Interviewer: A strand tyrosine, next to a loop lysine, stands out at this site on a Bifidobacterium HicB family toxin-antitoxin protein.

The target, possibly a single domain, is: MIYQVDIEPDGKYWNISVPQINRVTQARTLGEVESMAKDLISIMTEERDPQIEVQMHLPSLVEEALRLKVEAKEAERRARKSMAGAVHLLHDEGVPYREIGQILGISHQRAQQLASA

The starting 64-residue minibinder is: MSELERDEEKLENNVEIFKMKALRVARDYNEGKLSEEELEKGIDELVFMLEAIVDLAEKIEAQQ

Predicted structure:
Amino acid sequence: MIYQVDIEPDGKYWNISVPQINRVTQARTLGEVESMAKDLISIMTEERDPQIEVQMHLPSLVEEALRLKVEAKEAERRARKSMAGAVHLLHDEGVPYREIGQILGISHQRAQQLASA
Amino acid sequence: MSELERDEEKLENNVEIFKMKALRVARDYNEGKLSEEELEKGIDELVFMLEAIVDLAEKIEAQQ
Repeated sequence: MIYQVDIEPDGKYWNISVPQINRVTQARTLGEVESMAKDLISIMTEERDPQIEVQMHLPSLVEEALRLKVEAKEAERRARKSMAGAVHLLHDEGVPYREIGQILGISHQRAQQLASA
Repeated sequence: MSELERDEEKLENNVEIFKMKALRVARDYNEGKLSEEELEKGIDELVFMLEAIVDLAEKIEAQQ
């Protein structure tokens, strides 16, 4: 059986909830969450090494900030690929790198770099 | 459920788990399952749980 372990910050502690046993505990640090959760489950069920899956619950403003950071990183990666494709296309049409840079809003040095990727 | 009611339920939970852990640490030591170092760690964890209980009791008092 895999126990669901829901954690959230609560003052100077991490609150730890295990709904399948309807019990809670806490940890001083995020690094102690796994051991404290397994200890709670072991105390309540007598299982020696319970299997757990940890789900972190952060305030929605924090979760949104993290999601946007991930999305920005992926958008930048996809833009690099798309820009490289655009550089290749324009260069194949005979456009010099200096003009490719003007069209795409990048330096001609950056256009050459993208073409060799 | 209000924050006060939630905190009171958490306090009852924490006291129960503290007692159960204390009994388990004592049992495991008496059965030779714990080194002296592991016993000390178990006691330190009980002290941490006691600190959390005290902090929660103070939080509940402040809500009244």

How do they meet?

Designer: Two binder helices lie against the target's strands and one of its helices. Every structure and binding outcome here is computed, not measured. Each variant is compared with the parent sequence, the best design so far.

Interviewer: In the binder's second helix, D55 forms a salt bridge with target K12, and both hydrogen-bonds to and rests against target Y13. What does D55G do?

Designer: Computed binding goes down, and the binder has no reliable placement. Glycine removes the interacting side chain and may also loosen the helix.

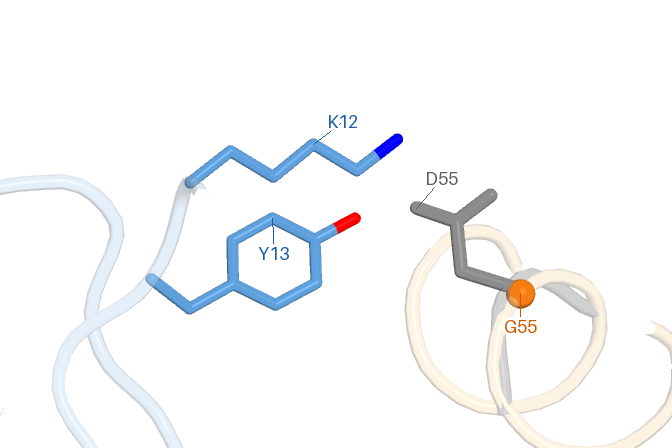
D55G beside target K12 and Y13, with the old side chain gray, the new residue orange and target residues blue. Dashes in these pictures mark polar contacts in a single prediction; the description keeps to bonds found in a majority of the models.

Interviewer: In the first helix, N13 touches target V24 and hydrogen-bonds to its backbone. What about N13F?

Designer: Predicted binding is about the same, so the parent sequence stays. The ring lies against target N22 and R23, perhaps offsetting the lost hydrogen bond and the salt bridges lost elsewhere, to target E46 and R28.

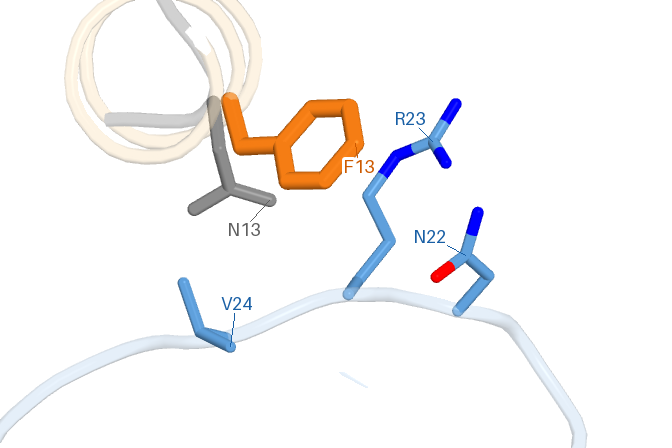
N13F with target N22, R23 and V24.

Interviewer: Suppose N13D comes with F48D, where the second helix contacts target Y13, Q26, A27, R28 and M36?

Designer: That variant is predicted to bind far worse, with no dependable pose. Replacing a broad aromatic contact with a small charge is probably costly, though either edit could contribute.

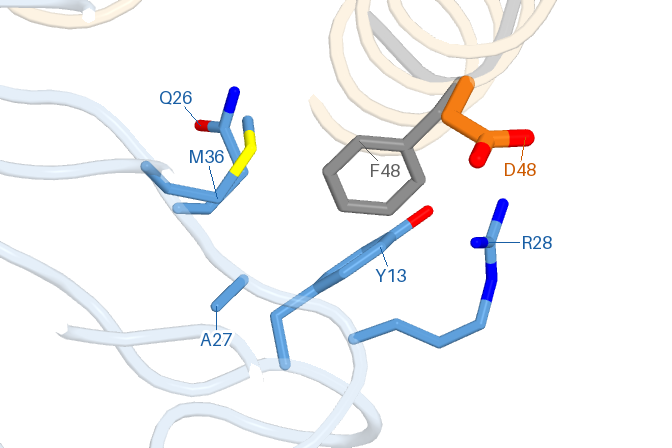
F48D overlaid on the parent pose, with target Y13, Q26, A27, R28 and M36.

Interviewer: Farther along that helix, K59 only grazes target D10. How does K59R fare?

Designer: Computed binding goes up, and this becomes the parent sequence. R59 forms a salt bridge with target D10. The charge is unchanged, so arginine's longer reach and broader charged group likely make the difference.

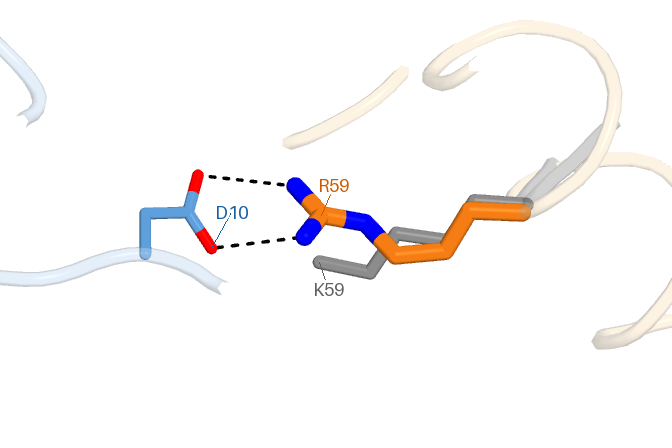
K59R with target D10.

Interviewer: Binder A52 sits against target Y13 and Q26. What if A52G accompanies R59K, which replaces that bridging arginine?

Designer: Computed binding goes down sharply, leaving no trustworthy pose. The reversal presumably gives up the bridge, while glycine removes a snug methyl group and favors a helix less.

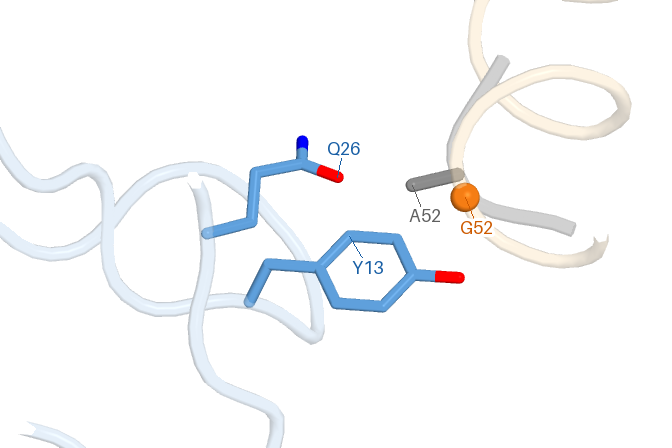
A52G with target Y13 and Q26.

Interviewer: And G42A, at a second-helix position without lasting target contact?

Designer: Predicted binding is essentially unchanged, and the edit is not kept. Alanine finds no consistent partner either.

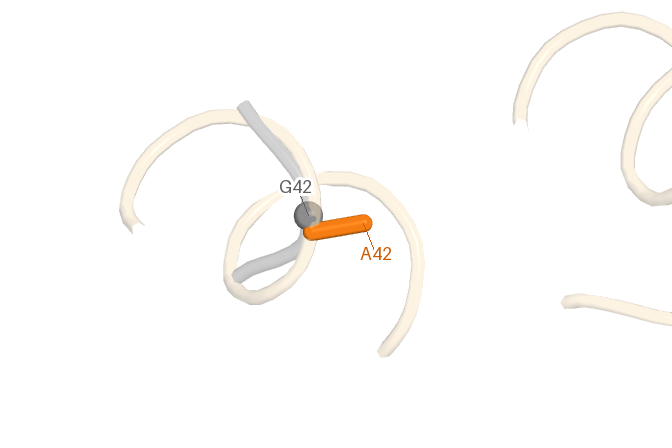
G42A, with no target residue near enough to draw.

Interviewer: On the first helix, I17 touches target R23, L40 and M44, while binder M20 touches target I43 and M44. What happens with I17F and M20L?

Designer: The pair is predicted to bind better, and both enter the parent sequence. F17 spreads across target T25, D39, L40, I43 and M44, while L20 keeps methionine's partners. The larger ring plausibly fills the space between strand and helix better, but neither edit is tested alone. Other contacts shift too: binder R24 gains a salt bridge to target D39, and binder E51 loses one to target R28.

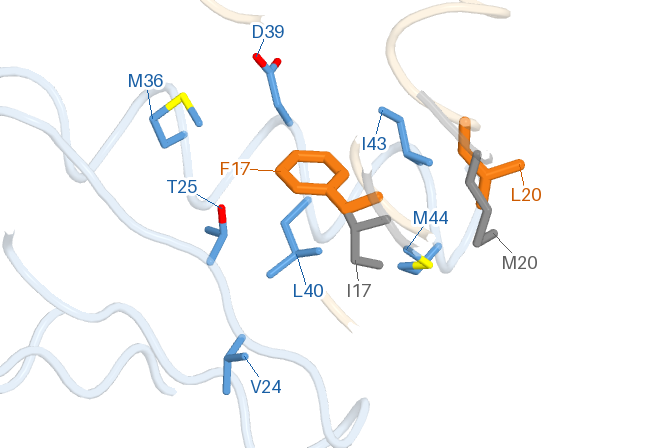
I17F and M20L with target V24, T25, M36, D39, L40, I43 and M44.

Interviewer: Besides that bridge, binder R24 hydrogen-bonds to target S42 and leans on I43. What about R24A with F48L, replacing the ring beside target Y13?

Designer: This variant is predicted to bind much worse and cannot be placed with confidence. Alanine cannot make arginine's polar contacts, and leucine may cover too little of the ring's patch. Their shares of the loss are unclear.

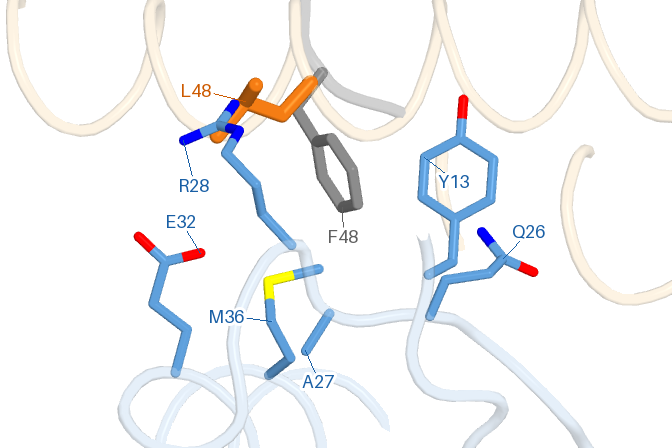
F48L overlaid on the parent pose, with target Y13, Q26, A27, R28, E32 and M36.

Interviewer: Take N13Q and F17N together. The old asparagine touches target R23 and V24, and the ring reaches target L40, I43 and M44.

Designer: Computed binding goes down. Q13 hydrogen-bonds to the backbone of target N22 and V24, and N17 to target R23 and the V24 backbone. These bonds apparently cannot repay the lost nonpolar packing, perhaps because polar groups must shed water to form them.

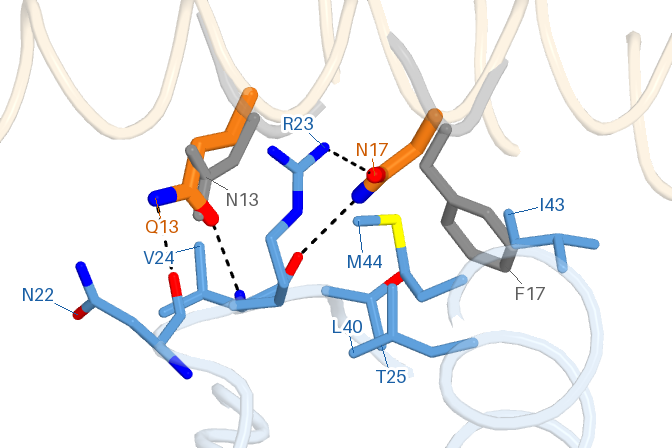
F17N and N13Q with target N22, R23, V24, T25, L40, I43 and M44.

Interviewer: What about S2T, in a binder loop, plus G42A? Neither old residue holds a target contact.

Designer: Computed binding stays about level, so neither is carried forward. Both new residues remain outside the interface.

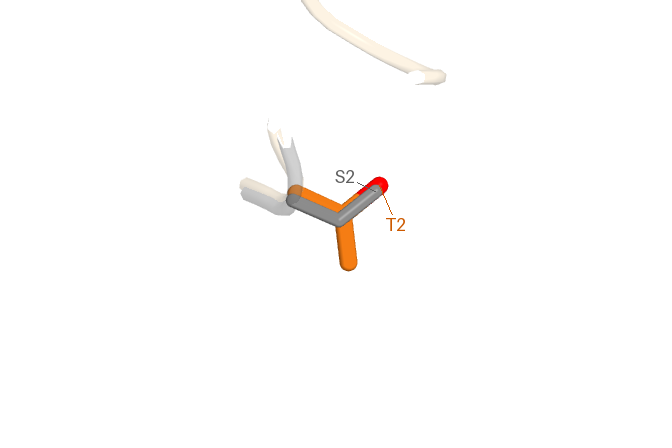
S2T, with no target residue within drawing range.

Interviewer: Binder F48 and D55 both touch target Y13, among other partners. How do F48A and D55G do together?

Designer: They are predicted to bind far worse. A48 retains only target R28, G55 has no stable contact, and binder F17 loses target M44. Stripping both side chains from around the tyrosine probably undermines the second helix's hold.

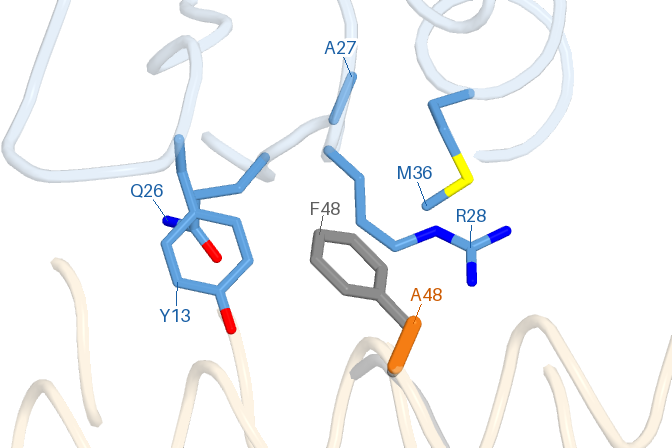
F48A with target Y13, Q26, A27, R28 and M36.

Interviewer: First-helix K21 bridges to target D39 and touches I43, while second-helix L50 has no regular target partner. What do K21M and L50A give?

Designer: Up goes computed binding, and both join the parent sequence. M21 rests on target D39 and I43, and A50 stays out of contact. Binder E45 now meets target M36 and binder A52 regains target Q26, although binder F17 loses target M44 and binder M49 loses target M36. A nonpolar chain may suit the neighborhood of I43 better than a charge, but L50A could also contribute.

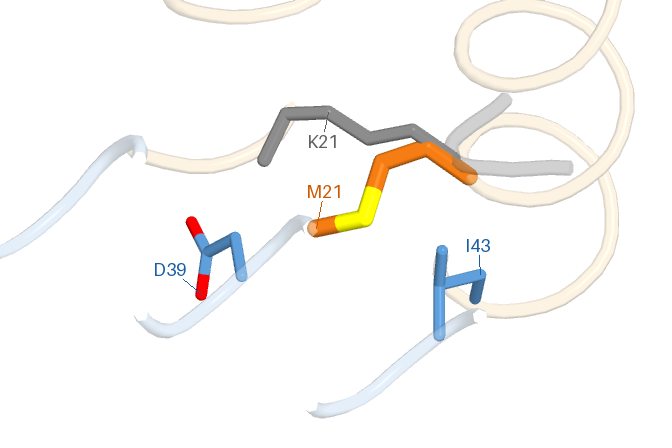
K21M with target D39 and I43.

Interviewer: Binder D55 pairs with target K12, and binder R59 with target D10. What follows from D55H and R59A?

Designer: A large drop in computed binding, with no credible pose. The likely cause is removing charges that complement the target's neighboring acid and base.

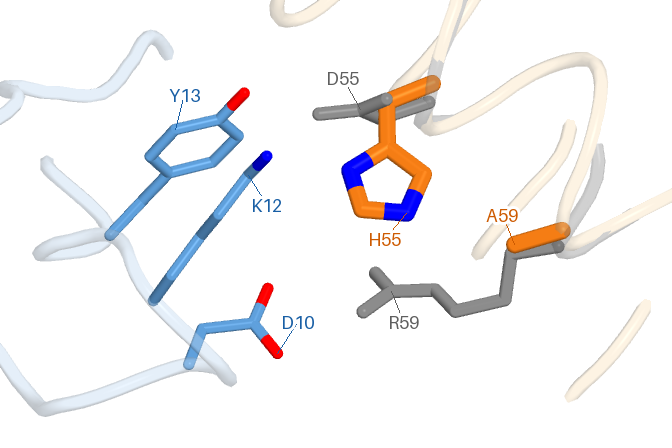
D55H and R59A overlaid on the parent pose, with target D10, K12 and Y13.

Interviewer: First-helix N14 hydrogen-bonds to target Q26, which binder F48 also touches. What about N14Q with F48T?

Designer: The variant is predicted to bind much worse, and its placement is uncertain. Threonine is probably too small to replace the ring, and glutamine's extra length might misalign the hydrogen bond.

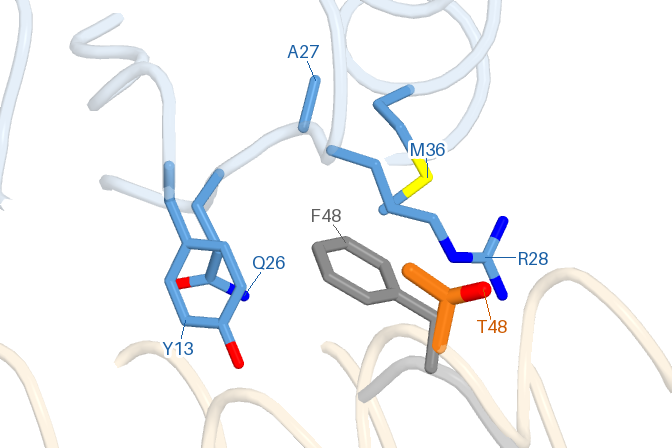
F48T overlaid on the parent pose, with target Y13, Q26, A27, R28 and M36.

Interviewer: And R59N alone, at the bridge to target D10?

Designer: Computed binding goes down. N59 makes no persistent contact. Alongside the lysine result, this suggests the position needs both positive charge and reach.

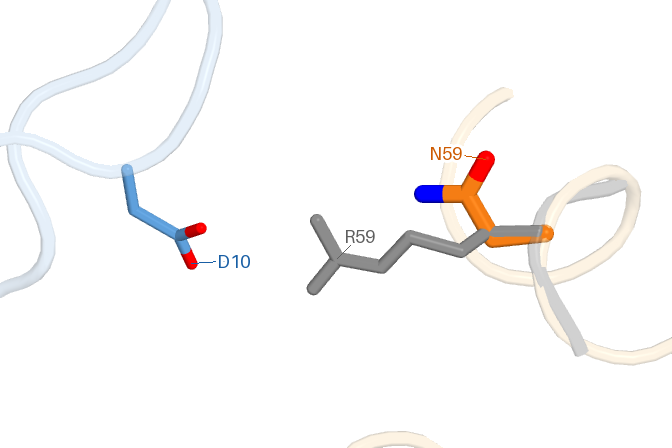
R59N with target D10.

Interviewer: How about F48I with E51Q? The ring spans target Y13 and M36, while second-helix E51 only brushes the tyrosine.

Designer: Predicted binding is far worse, and no convincing pose emerges. Isoleucine is hydrophobic, so the flat aromatic shape may matter too, though E51Q cannot be ruled out.

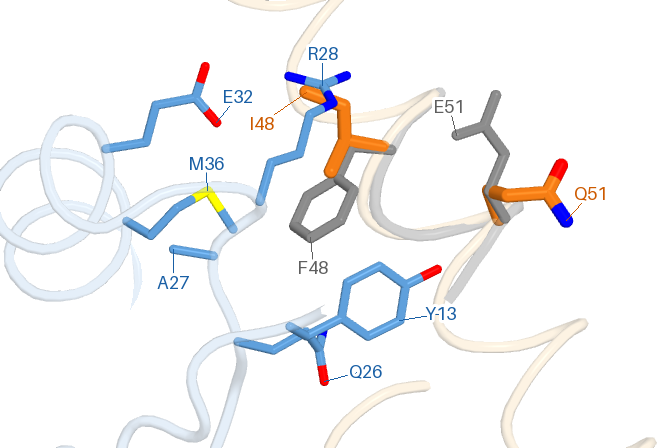
F48I and E51Q overlaid on the parent pose, with target Y13, Q26, A27, R28, E32 and M36.

Interviewer: First-helix E16 forms a salt bridge with target R23 and touches M44. What does E16Y do?

Designer: It is predicted to bind worse. Y16 keeps the contact with target M44 but loses the bridge, and added bulk seems a poor exchange for that charge pair.

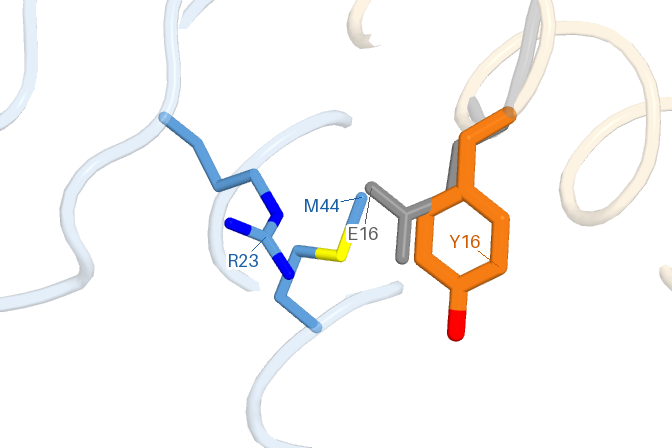
E16Y with target R23 and M44.

Interviewer: Binder F17 now touches target T25, D39, L40 and I43, and binder G42 still has no steady partner. What about F17N with G42A?

Designer: Computed binding falls steeply, without a reliable pose. Since G42A alone is neutral in an earlier parent sequence, losing the ring is the likelier cause.

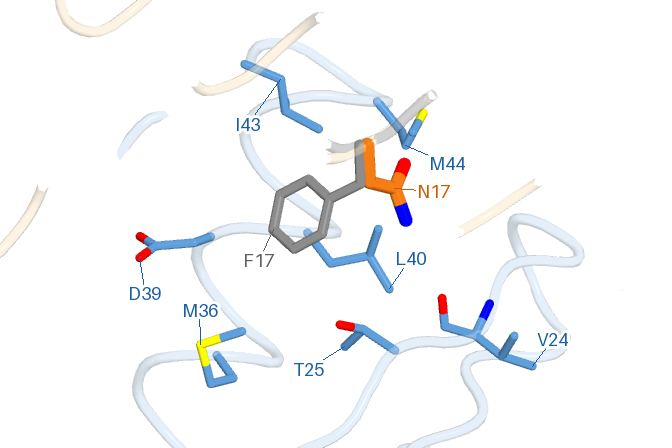
F17N overlaid on the parent pose, with target V24, T25, M36, D39, L40, I43 and M44.

Interviewer: Which design comes out best overall?

Designer: The one carrying I17F, M20L, K21M, L50A and K59R. It is predicted to bind far better than the start, with a confidently modelled interface.

Its sequence is: MSELERDEEKLENNVEFFKLMALRVARDYNEGKLSEEELEKGIDELVFMAEAIVDLAERIEAQQ

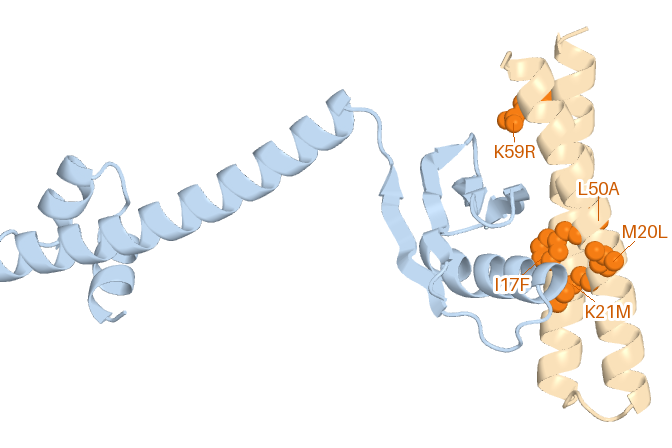
The final complex, with the target pale blue, the binder pale orange and side chains that differ from the start as orange spheres.

Interviewer: What does this target want from a binder?

Designer: On the first helix, the predictions favor a nonpolar cluster of F17, L20 and M21 over target L40, I43 and M44, with an acid at binder position 16 facing target R23. Binder N13, N14 and R24 supply hydrogen bonds around it, though their individual value is unsettled.

On the second helix, they favor aromatic F48 and small A52 against target Y13 and Q26, aspartate at 55 for target K12 and Y13, and arginine at 59 for target D10. Every variant replacing F48 is predicted to bind far worse, although each carries another edit.

They argue against shrinking either phenylalanine or making it polar, placing glycine on the contact face, and breaking the charge pairs at binder positions 16, 55 and 59. Small edits at binder positions 2 and 42, outside the interface, make little predicted difference.